# Designing a minibinder against a DUF1330 domain

The target is a DUF1330 domain-containing protein from Pseudomonadota.

Target sequence: MTKFTGERGDRSIDPTADQVRNLRDNGPEGPVVMLNLLKFRDLAQYPPEAGEPPCSGAAAYARYQTAFSEALKPLTQAEILYDGPVNNIVIGMAGSIETDWDKVLLVRYPSRGHFLGMMADAEYRKSLVHRYAGLERTVLLQCAG

Starting binder sequence: MISEETKEKIKKIIIDEIEIAEEMQEALENGKENKPLYSAIWYFKLDLQFILEDLGEKDYRVI

Co-folded model of the target and the binder:
Amino acid sequence: MTKFTGERGDRSIDPTADQVRNLRDNGPEGPVVMLNLLKFRDLAQYPPEAGEPPCSGAAAYARYQTAFSEALKPLTQAEILYDGPVNNIVIGMAGSIETDWDKVLLVRYPSRGHFLGMMADAEYRKSLVHRYAGLERTVLLQCAG
Amino acid sequence: MISEETKEKIKKIIIDEIEIAEEMQEALENGKENKPLYSAIWYFKLDLQFILEDLGEKDYRVI
Repeated sequence: MTKFTGERGDRSIDPTADQVRNLRDNGPEGPVVMLNLLKFRDLAQYPPEAGEPPCSGAAAYARYQTAFSEALKPLTQAEILYDGPVNNIVIGMAGSIETDWDKVLLVRYPSRGHFLGMMADAEYRKSLVHRYAGLERTVLLQCAG
Repeated sequence: MISEETKEKIKKIIIDEIEIAEEMQEALENGKENKPLYSAIWYFKLDLQFILEDLGEKDYRVI
């Protein structure tokens, strides 16, 4: 698992401090819907000490989703609104990273505070090894729910 | 007015404190569990990261 400590680099699958500040301070007051666009690695990239057998990036991310469903979803009162593959690009530039996604995931939380509480929870931290192993790129958008 | 030298010293102190906070969280992960303390440290780190980014260090991520 990558720590913050002394690390400088573009970790586009994790938020910046300004993005978290905006989520906390400038988002909708009520329920929020978090829209995930997900691009998986072809082959999962686990650290050697994790002891995980080889698997696809999608399979690794599915383990993160299982951990989410078992520990975090009840804690956060999260509701899965949609979870499905991207089949086609109907409008947009084909081959662009902006349109090249594998999955769409929509999750509703009762508030932005519930989403932040998930990030602050030790169970979230434990699950992140799977997310990092499976996920190549992501966009996460905060919407009113 | 803060000099660039002083600003760099402040950034280093903040980074060192974030590293210490991460070590505390790792100890909680590897030892006796204390979820409320873990979360409190997470919010402490977040406040330090806000300051760090306000001082111009924009490459760090929240984890």

All structures and binding outcomes here come from computation, and none has been measured.

## The binder's tail and first helix

Trial 1. What does Ile63→Asn, at the binder's C-terminus, do to the starting design?

Prediction: The variant is far less likely to bind, by the model. Ile63 only grazes the target, including Phe4, Arg125, Leu128 and Tyr132, yet with Asn the model cannot place the binder reliably. A nonpolar side chain may suit this partly hydrophobic patch better than an amide, though such light contacts hardly explain so large an effect.

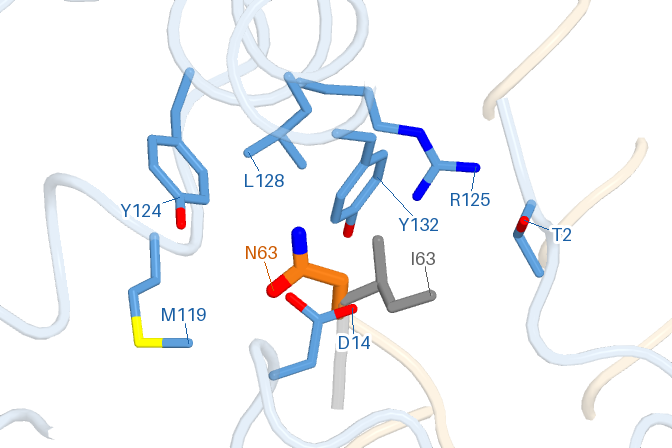
Ile63→Asn overlaid on the earlier pose near target Thr2, Arg125, Leu128 and Tyr132, with the old side chain gray, the new one orange and target residues blue. These views use one predicted model apiece and draw its polar contacts as dashes; the discussion ignores those that don't recur across predictions.

Trial 2. How does the starting design respond to Glu29→Ile/Arg61→Lys, in the first helix and the tail?

Prediction: The pair outperforms it in silico and becomes the current lead. Glu29 merely brushes target Arg125, whereas Ile29 rests against Ala122 and Lys126, plausibly using the hydrocarbon stem of that lysine. Lys61 gives up the arginine's salt bridge to target Asp10 and lies against Glu7 and Asp14. Binder Glu26 also switches its salt bridge from target Lys3 to Arg125. Neither replacement is tested alone, so the credit cannot be divided.

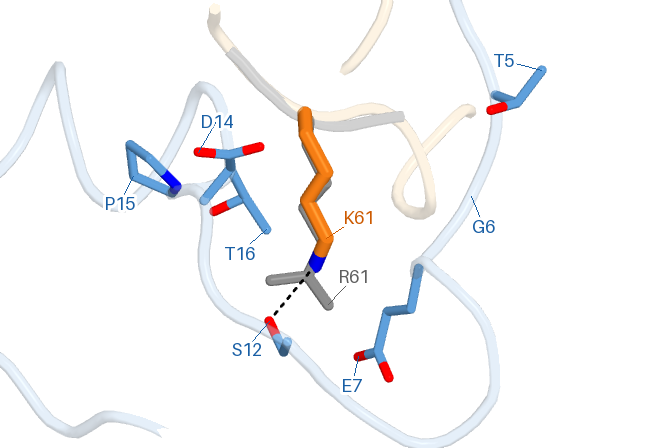
Arg61→Lys beside target Glu7, Asp14, Pro15 and Thr16.

Trial 3. What follows from Ile15→Leu/Asp16→Lys in the first helix?

Prediction: The pair is predicted to be neutral, and the current lead stays. Neither position holds a lasting target contact before or after, which probably explains why even a charge reversal is tolerated. Binder Glu26 loses its bridge to target Arg125 at no evident cost.

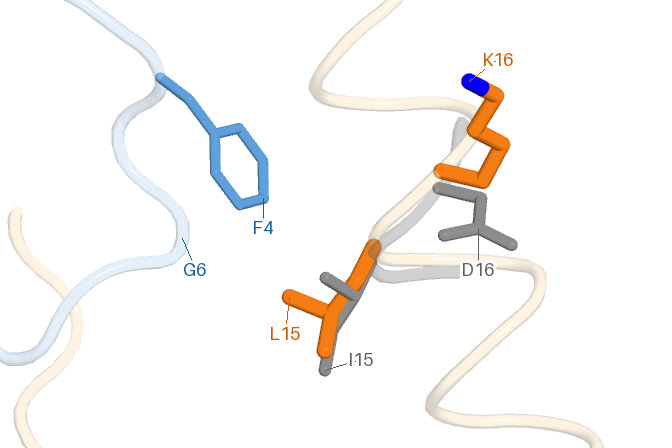
Ile15→Leu/Asp16→Lys with target Phe4 and Gly6.

## The second helix and target residues 120–125

Trial 4. Does it matter which basic residue the binder's second helix presents, as in Lys35→Arg?

Prediction: Arginine is predicted to improve binding, and this variant becomes the current lead. Lys35 pairs with target Glu123, while Arg35 pairs with Asp121, perhaps because its broad guanidinium group fits that carboxylate well. Elsewhere, binder Glu26 returns to target Lys3, Asn30 hydrogen-bonds to Lys126, and Ile63 settles against Arg125. The gain may reflect this wider adjustment too.

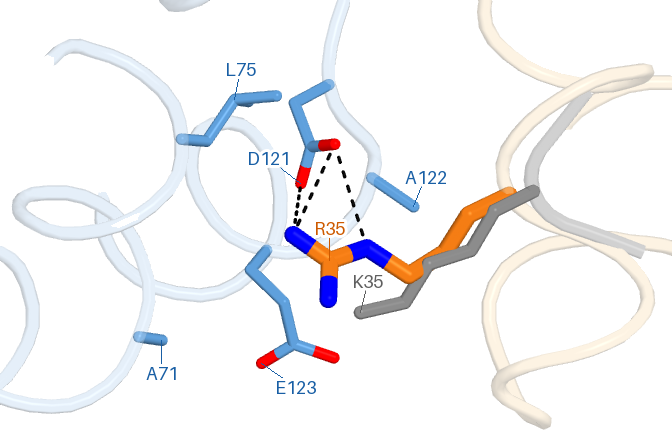
Lys35→Arg beside target Asp121, Ala122 and Glu123.

Trial 5. One helical turn along, what is the effect of Tyr38→Glu?

Prediction: It is predicted to be strongly deleterious. The tyrosine lies across target Ala120, Asp121, Ala122 and Arg125, and without it no dependable binding arrangement emerges. Glutamate probably covers this surface poorly and brings negative charge close to Asp121.

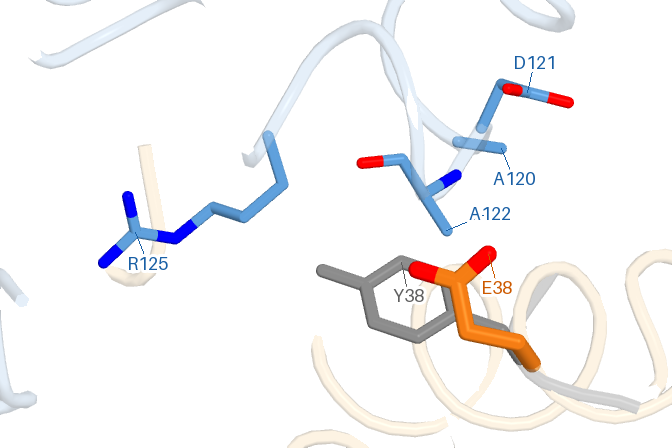
Tyr38→Glu overlaid on the earlier pose, with target Ala120, Asp121, Ala122 and Arg125.

## Around the target's N-terminus

Trial 6. How does Glu26→Asp/Ile63→Asn, in the first helix and tail, compare with the current lead?

Prediction: It scores far below the current lead. In that design, Glu26 forms a salt bridge with target Lys3, and Ile63 nestles against Thr2 and Arg125. The variant's placement is too uncertain to read new contacts. A shorter acid might reach Lys3 less easily, but Asn63 alone could account for the result.

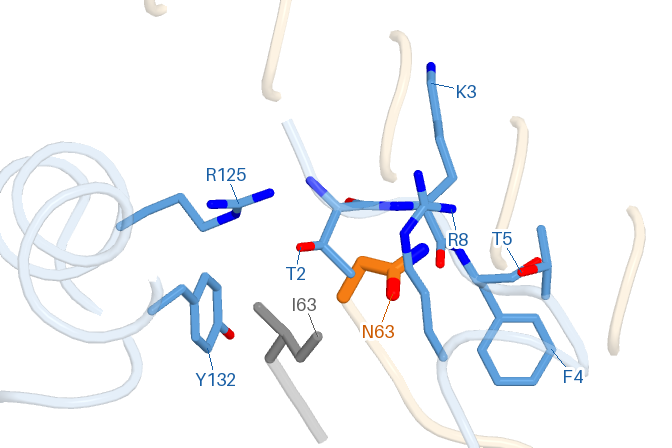
Ile63→Asn overlaid on the earlier pose, near target Thr2, Lys3 and Arg125.

Trial 7. What about Ile15→Leu/Ile63→Asn?

Prediction: This pair also underperforms badly in silico, with no trustworthy complex. Binder Ile15 only skims target Phe4, and Leu15 is tolerated in trial 3, so suspicion falls on position 63.

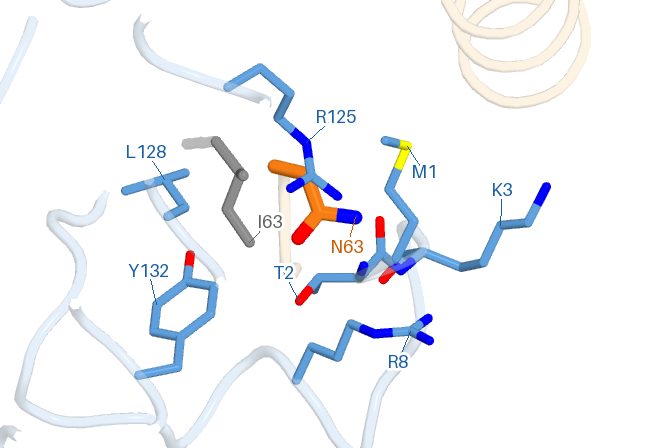
Ile63→Asn overlaid on the earlier pose, near target Met1, Thr2 and Arg125.

Trial 8. What does Ile63→Asn do by itself in the current lead?

Prediction: It is predicted to impair binding severely, again leaving the binder's position unresolved. This replacement is therefore enough to explain the two preceding results. Isoleucine's packing on target Thr2 and Arg125 may help fasten the tail between two separate stretches of the target chain.

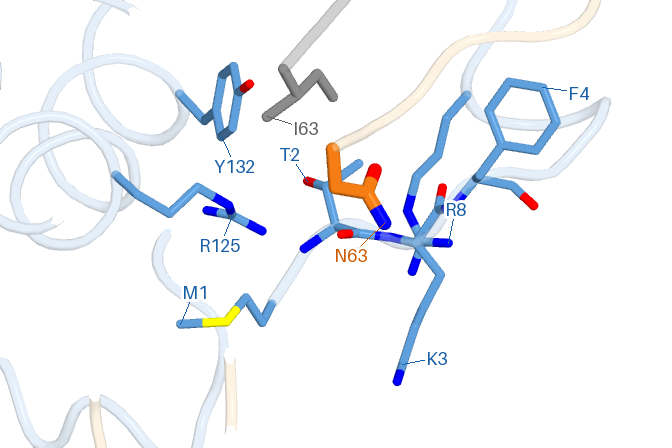
Ile63→Asn overlaid on the earlier pose, near target Thr2, Phe4, Arg125 and Tyr132.

Trial 9. What happens when Glu22→Asp shortens an acid in the first helix?

Prediction: The variant scores below the current lead. Glu22 both leans on target Phe4 and hydrogen-bonds to its backbone, while Asp22 keeps only the packing. The binder shifts, and its Gln49 and Leu52 leave Phe4. New hydrogen bonds from binder Arg35 and Tyr43 to the target backbone apparently do not compensate. The shorter reach may unsettle the whole cluster around Phe4.

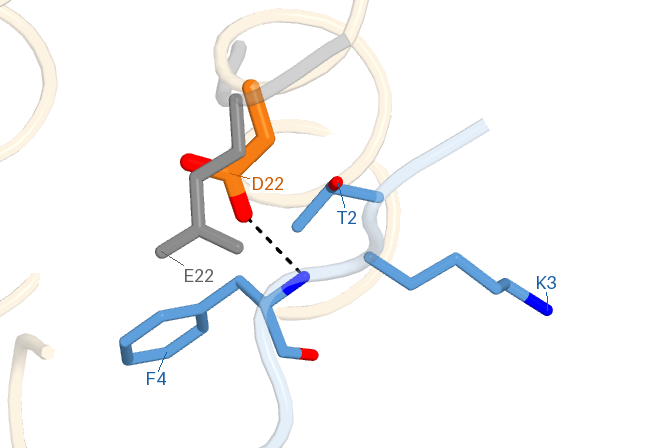
Glu22→Asp beside target Thr2, Lys3 and Phe4.

## Polar positions around the interface

Trial 10. How do two aromatic replacements, Arg35→Tyr/Asp59→Tyr, fare in the second helix and tail?

Prediction: Together they make binding much less likely, by the model, which finds no convincing fit. Tyrosine cannot reproduce Arg35's salt bridge to target Asp121, while Asp59 has only a glancing contact with Gly9. Position 35 is the likelier cause, but this pair cannot establish that.

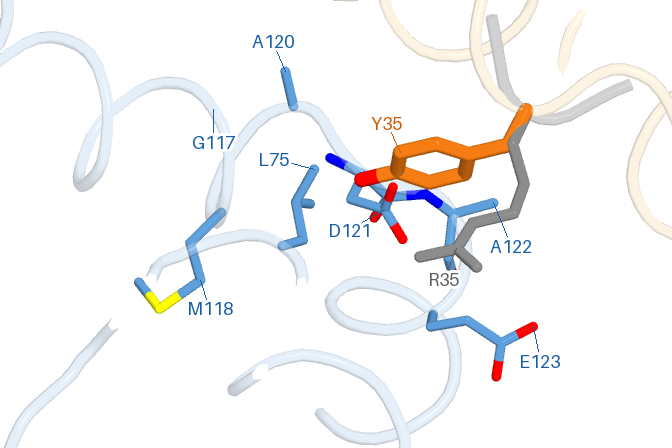
Arg35→Tyr overlaid on the earlier pose, near target Leu75, Asp121 and Glu123.

Trial 11. What is the result of Arg35→Met alone?

Prediction: A large drop puts it well below the current lead, and the docking becomes uncertain. Methionine is long and flexible but uncharged, which suggests that length cannot substitute for a positive charge facing target Asp121.

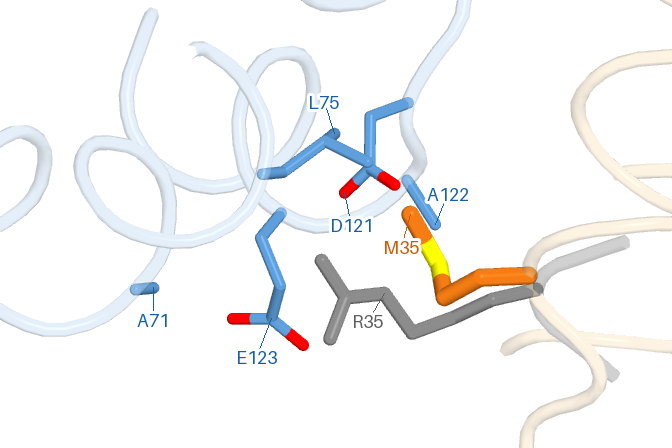
Arg35→Met overlaid on the earlier pose, near target Ala71, Leu75 and Asp121.

Trial 12. In the loop between the binder's helices, what does Asn30→Asp change?

Prediction: It scores level with the current lead, which is retained. The hydrogen bond to target Lys126 becomes a salt bridge, while binder Ile18 and Glu22 lose hold of Phe4. These changes may cancel, or both may matter little.

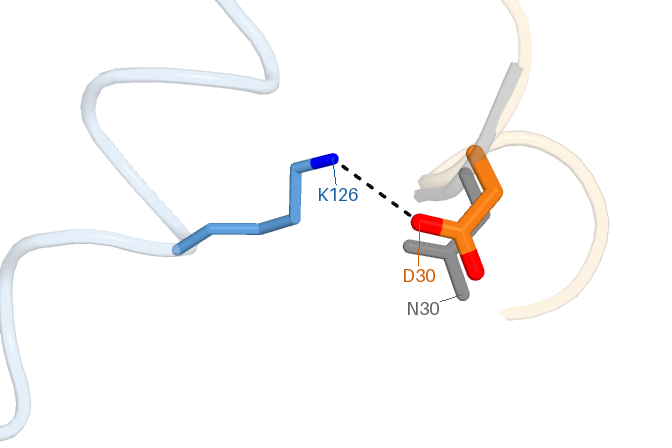
Asn30→Asp beside target Lys126.

Trial 13. How does Gln49→Glu, another swap of amide for acid, fare in the second helix?

Prediction: This replacement is predicted to be deleterious. Gln49 rests on target Phe4, whereas Glu49 forms a salt bridge with Arg8. Binder Glu22 also turns to Arg8, and both it and Ile18 leave Phe4. The new charge pairs seem a poor trade for packing around that ring.

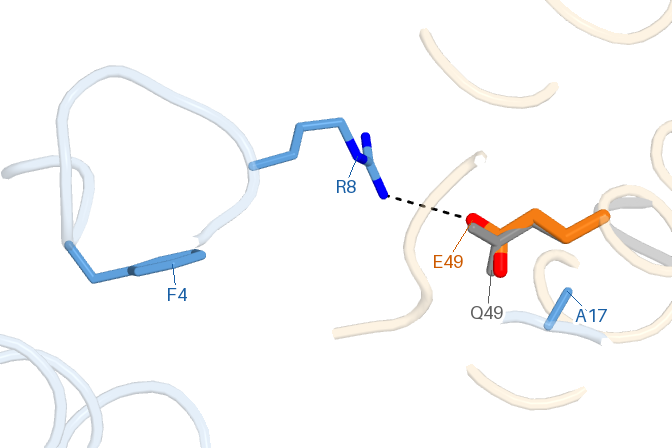
Gln49→Glu with target Phe4, Arg8 and Ala17.

Trial 14. What comes of Asp54→Ser, further along the same helix?

Prediction: The variant underperforms the current lead in silico by a wide margin. Asp54 forms a salt bridge with target Arg21, although it also sits near the like-charged Asp18. Serine makes no persistent contact, and binder Gln49 slips off target Phe4. The attraction to Arg21 appears to outweigh any repulsion from Asp18.

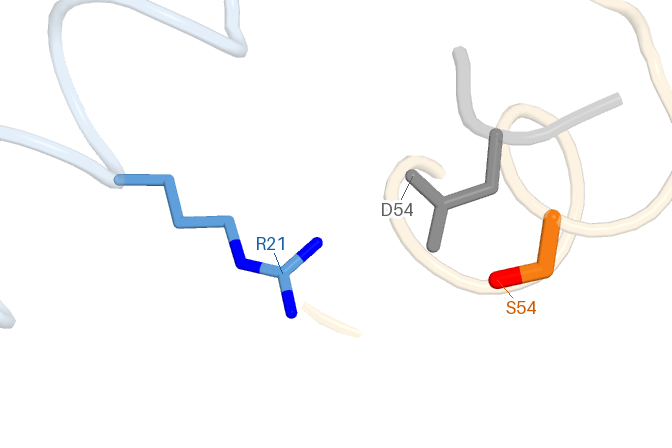
Asp54→Ser beside target Arg21.

Trial 15. What does the small, branched side chain of Arg35→Val do?

Prediction: Valine is predicted to impair binding sharply, and no credible complex forms in the model. It has neither the reach nor the charge to pair with target Asp121. Taken with the methionine and tyrosine variants, this points to a need for a basic residue.

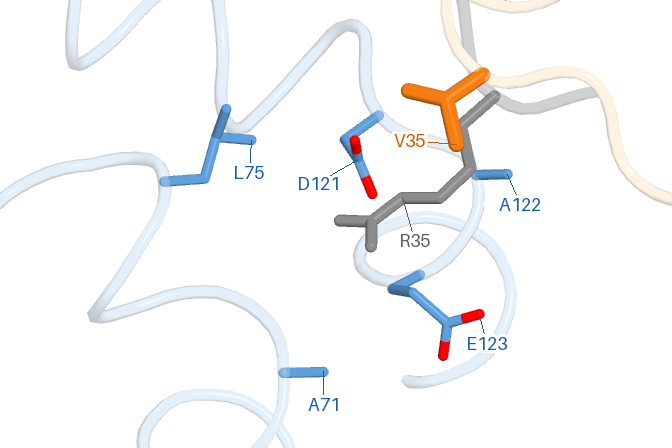
Arg35→Val overlaid on the earlier pose, near target Leu75, Asp121 and Glu123.

Trial 16. What is the effect of Asp16→Lys alone, in the first helix?

Prediction: The variant is about as likely to bind as the current lead, by the model, and is not adopted. Neither side chain engages the target consistently. Binder Ile18 and Glu22 again lose their Phe4 contacts, so those particular contacts seem dispensable when the rest of the interface holds.

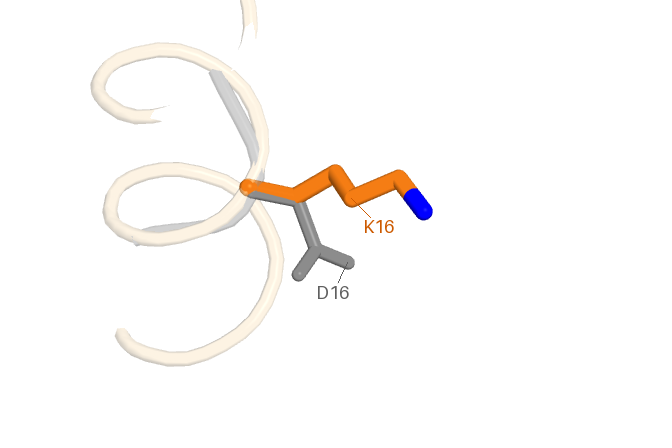
Asp16→Lys, with no target residue near enough to draw.

## What this target wants from a binder

The best design comes from trial 4 and carries Glu29→Ile/Lys35→Arg/Arg61→Lys. It far outperforms the starting design in silico, with a confidently modelled interface.

Best binder sequence: MISEETKEKIKKIIIDEIEIAEEMQEALINGKENRPLYSAIWYFKLDLQFILEDLGEKDYKVI

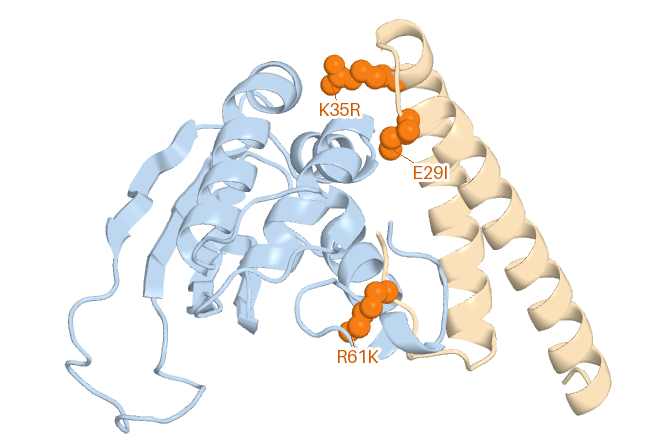
The whole final complex, with the target pale blue, the binder pale orange and side chains that differ from the start as orange spheres.

The predictions favor a basic residue at binder position 35, with arginine facing target Asp121 ahead of lysine. They favor tyrosine over glutamate at 38, covering target Ala120 to Ala122 and Arg125, and an acid at 54 to meet Arg21. At 63 they prefer nonpolar isoleucine, against target Thr2 and Arg125. Near target Phe4, they favor the longer glutamate at 22 and uncharged glutamine at 49. Ile29 and Lys61 are supported only as a pair.

Binder Trp42, Tyr43, Leu46, Phe50 and Val62 supply further modelled packing around target Met119, Ala120, Ala17 and Val20, but no trial tests them. Positions 15, 16 and 30 tolerate the replacements tried there.

The predictions argue against uncharged residues at 35, glutamate at 38 or 49, aspartate at 22, serine at 54 and asparagine at 63. They also caution that an added salt bridge need not improve a design, especially when it comes at the expense of packing.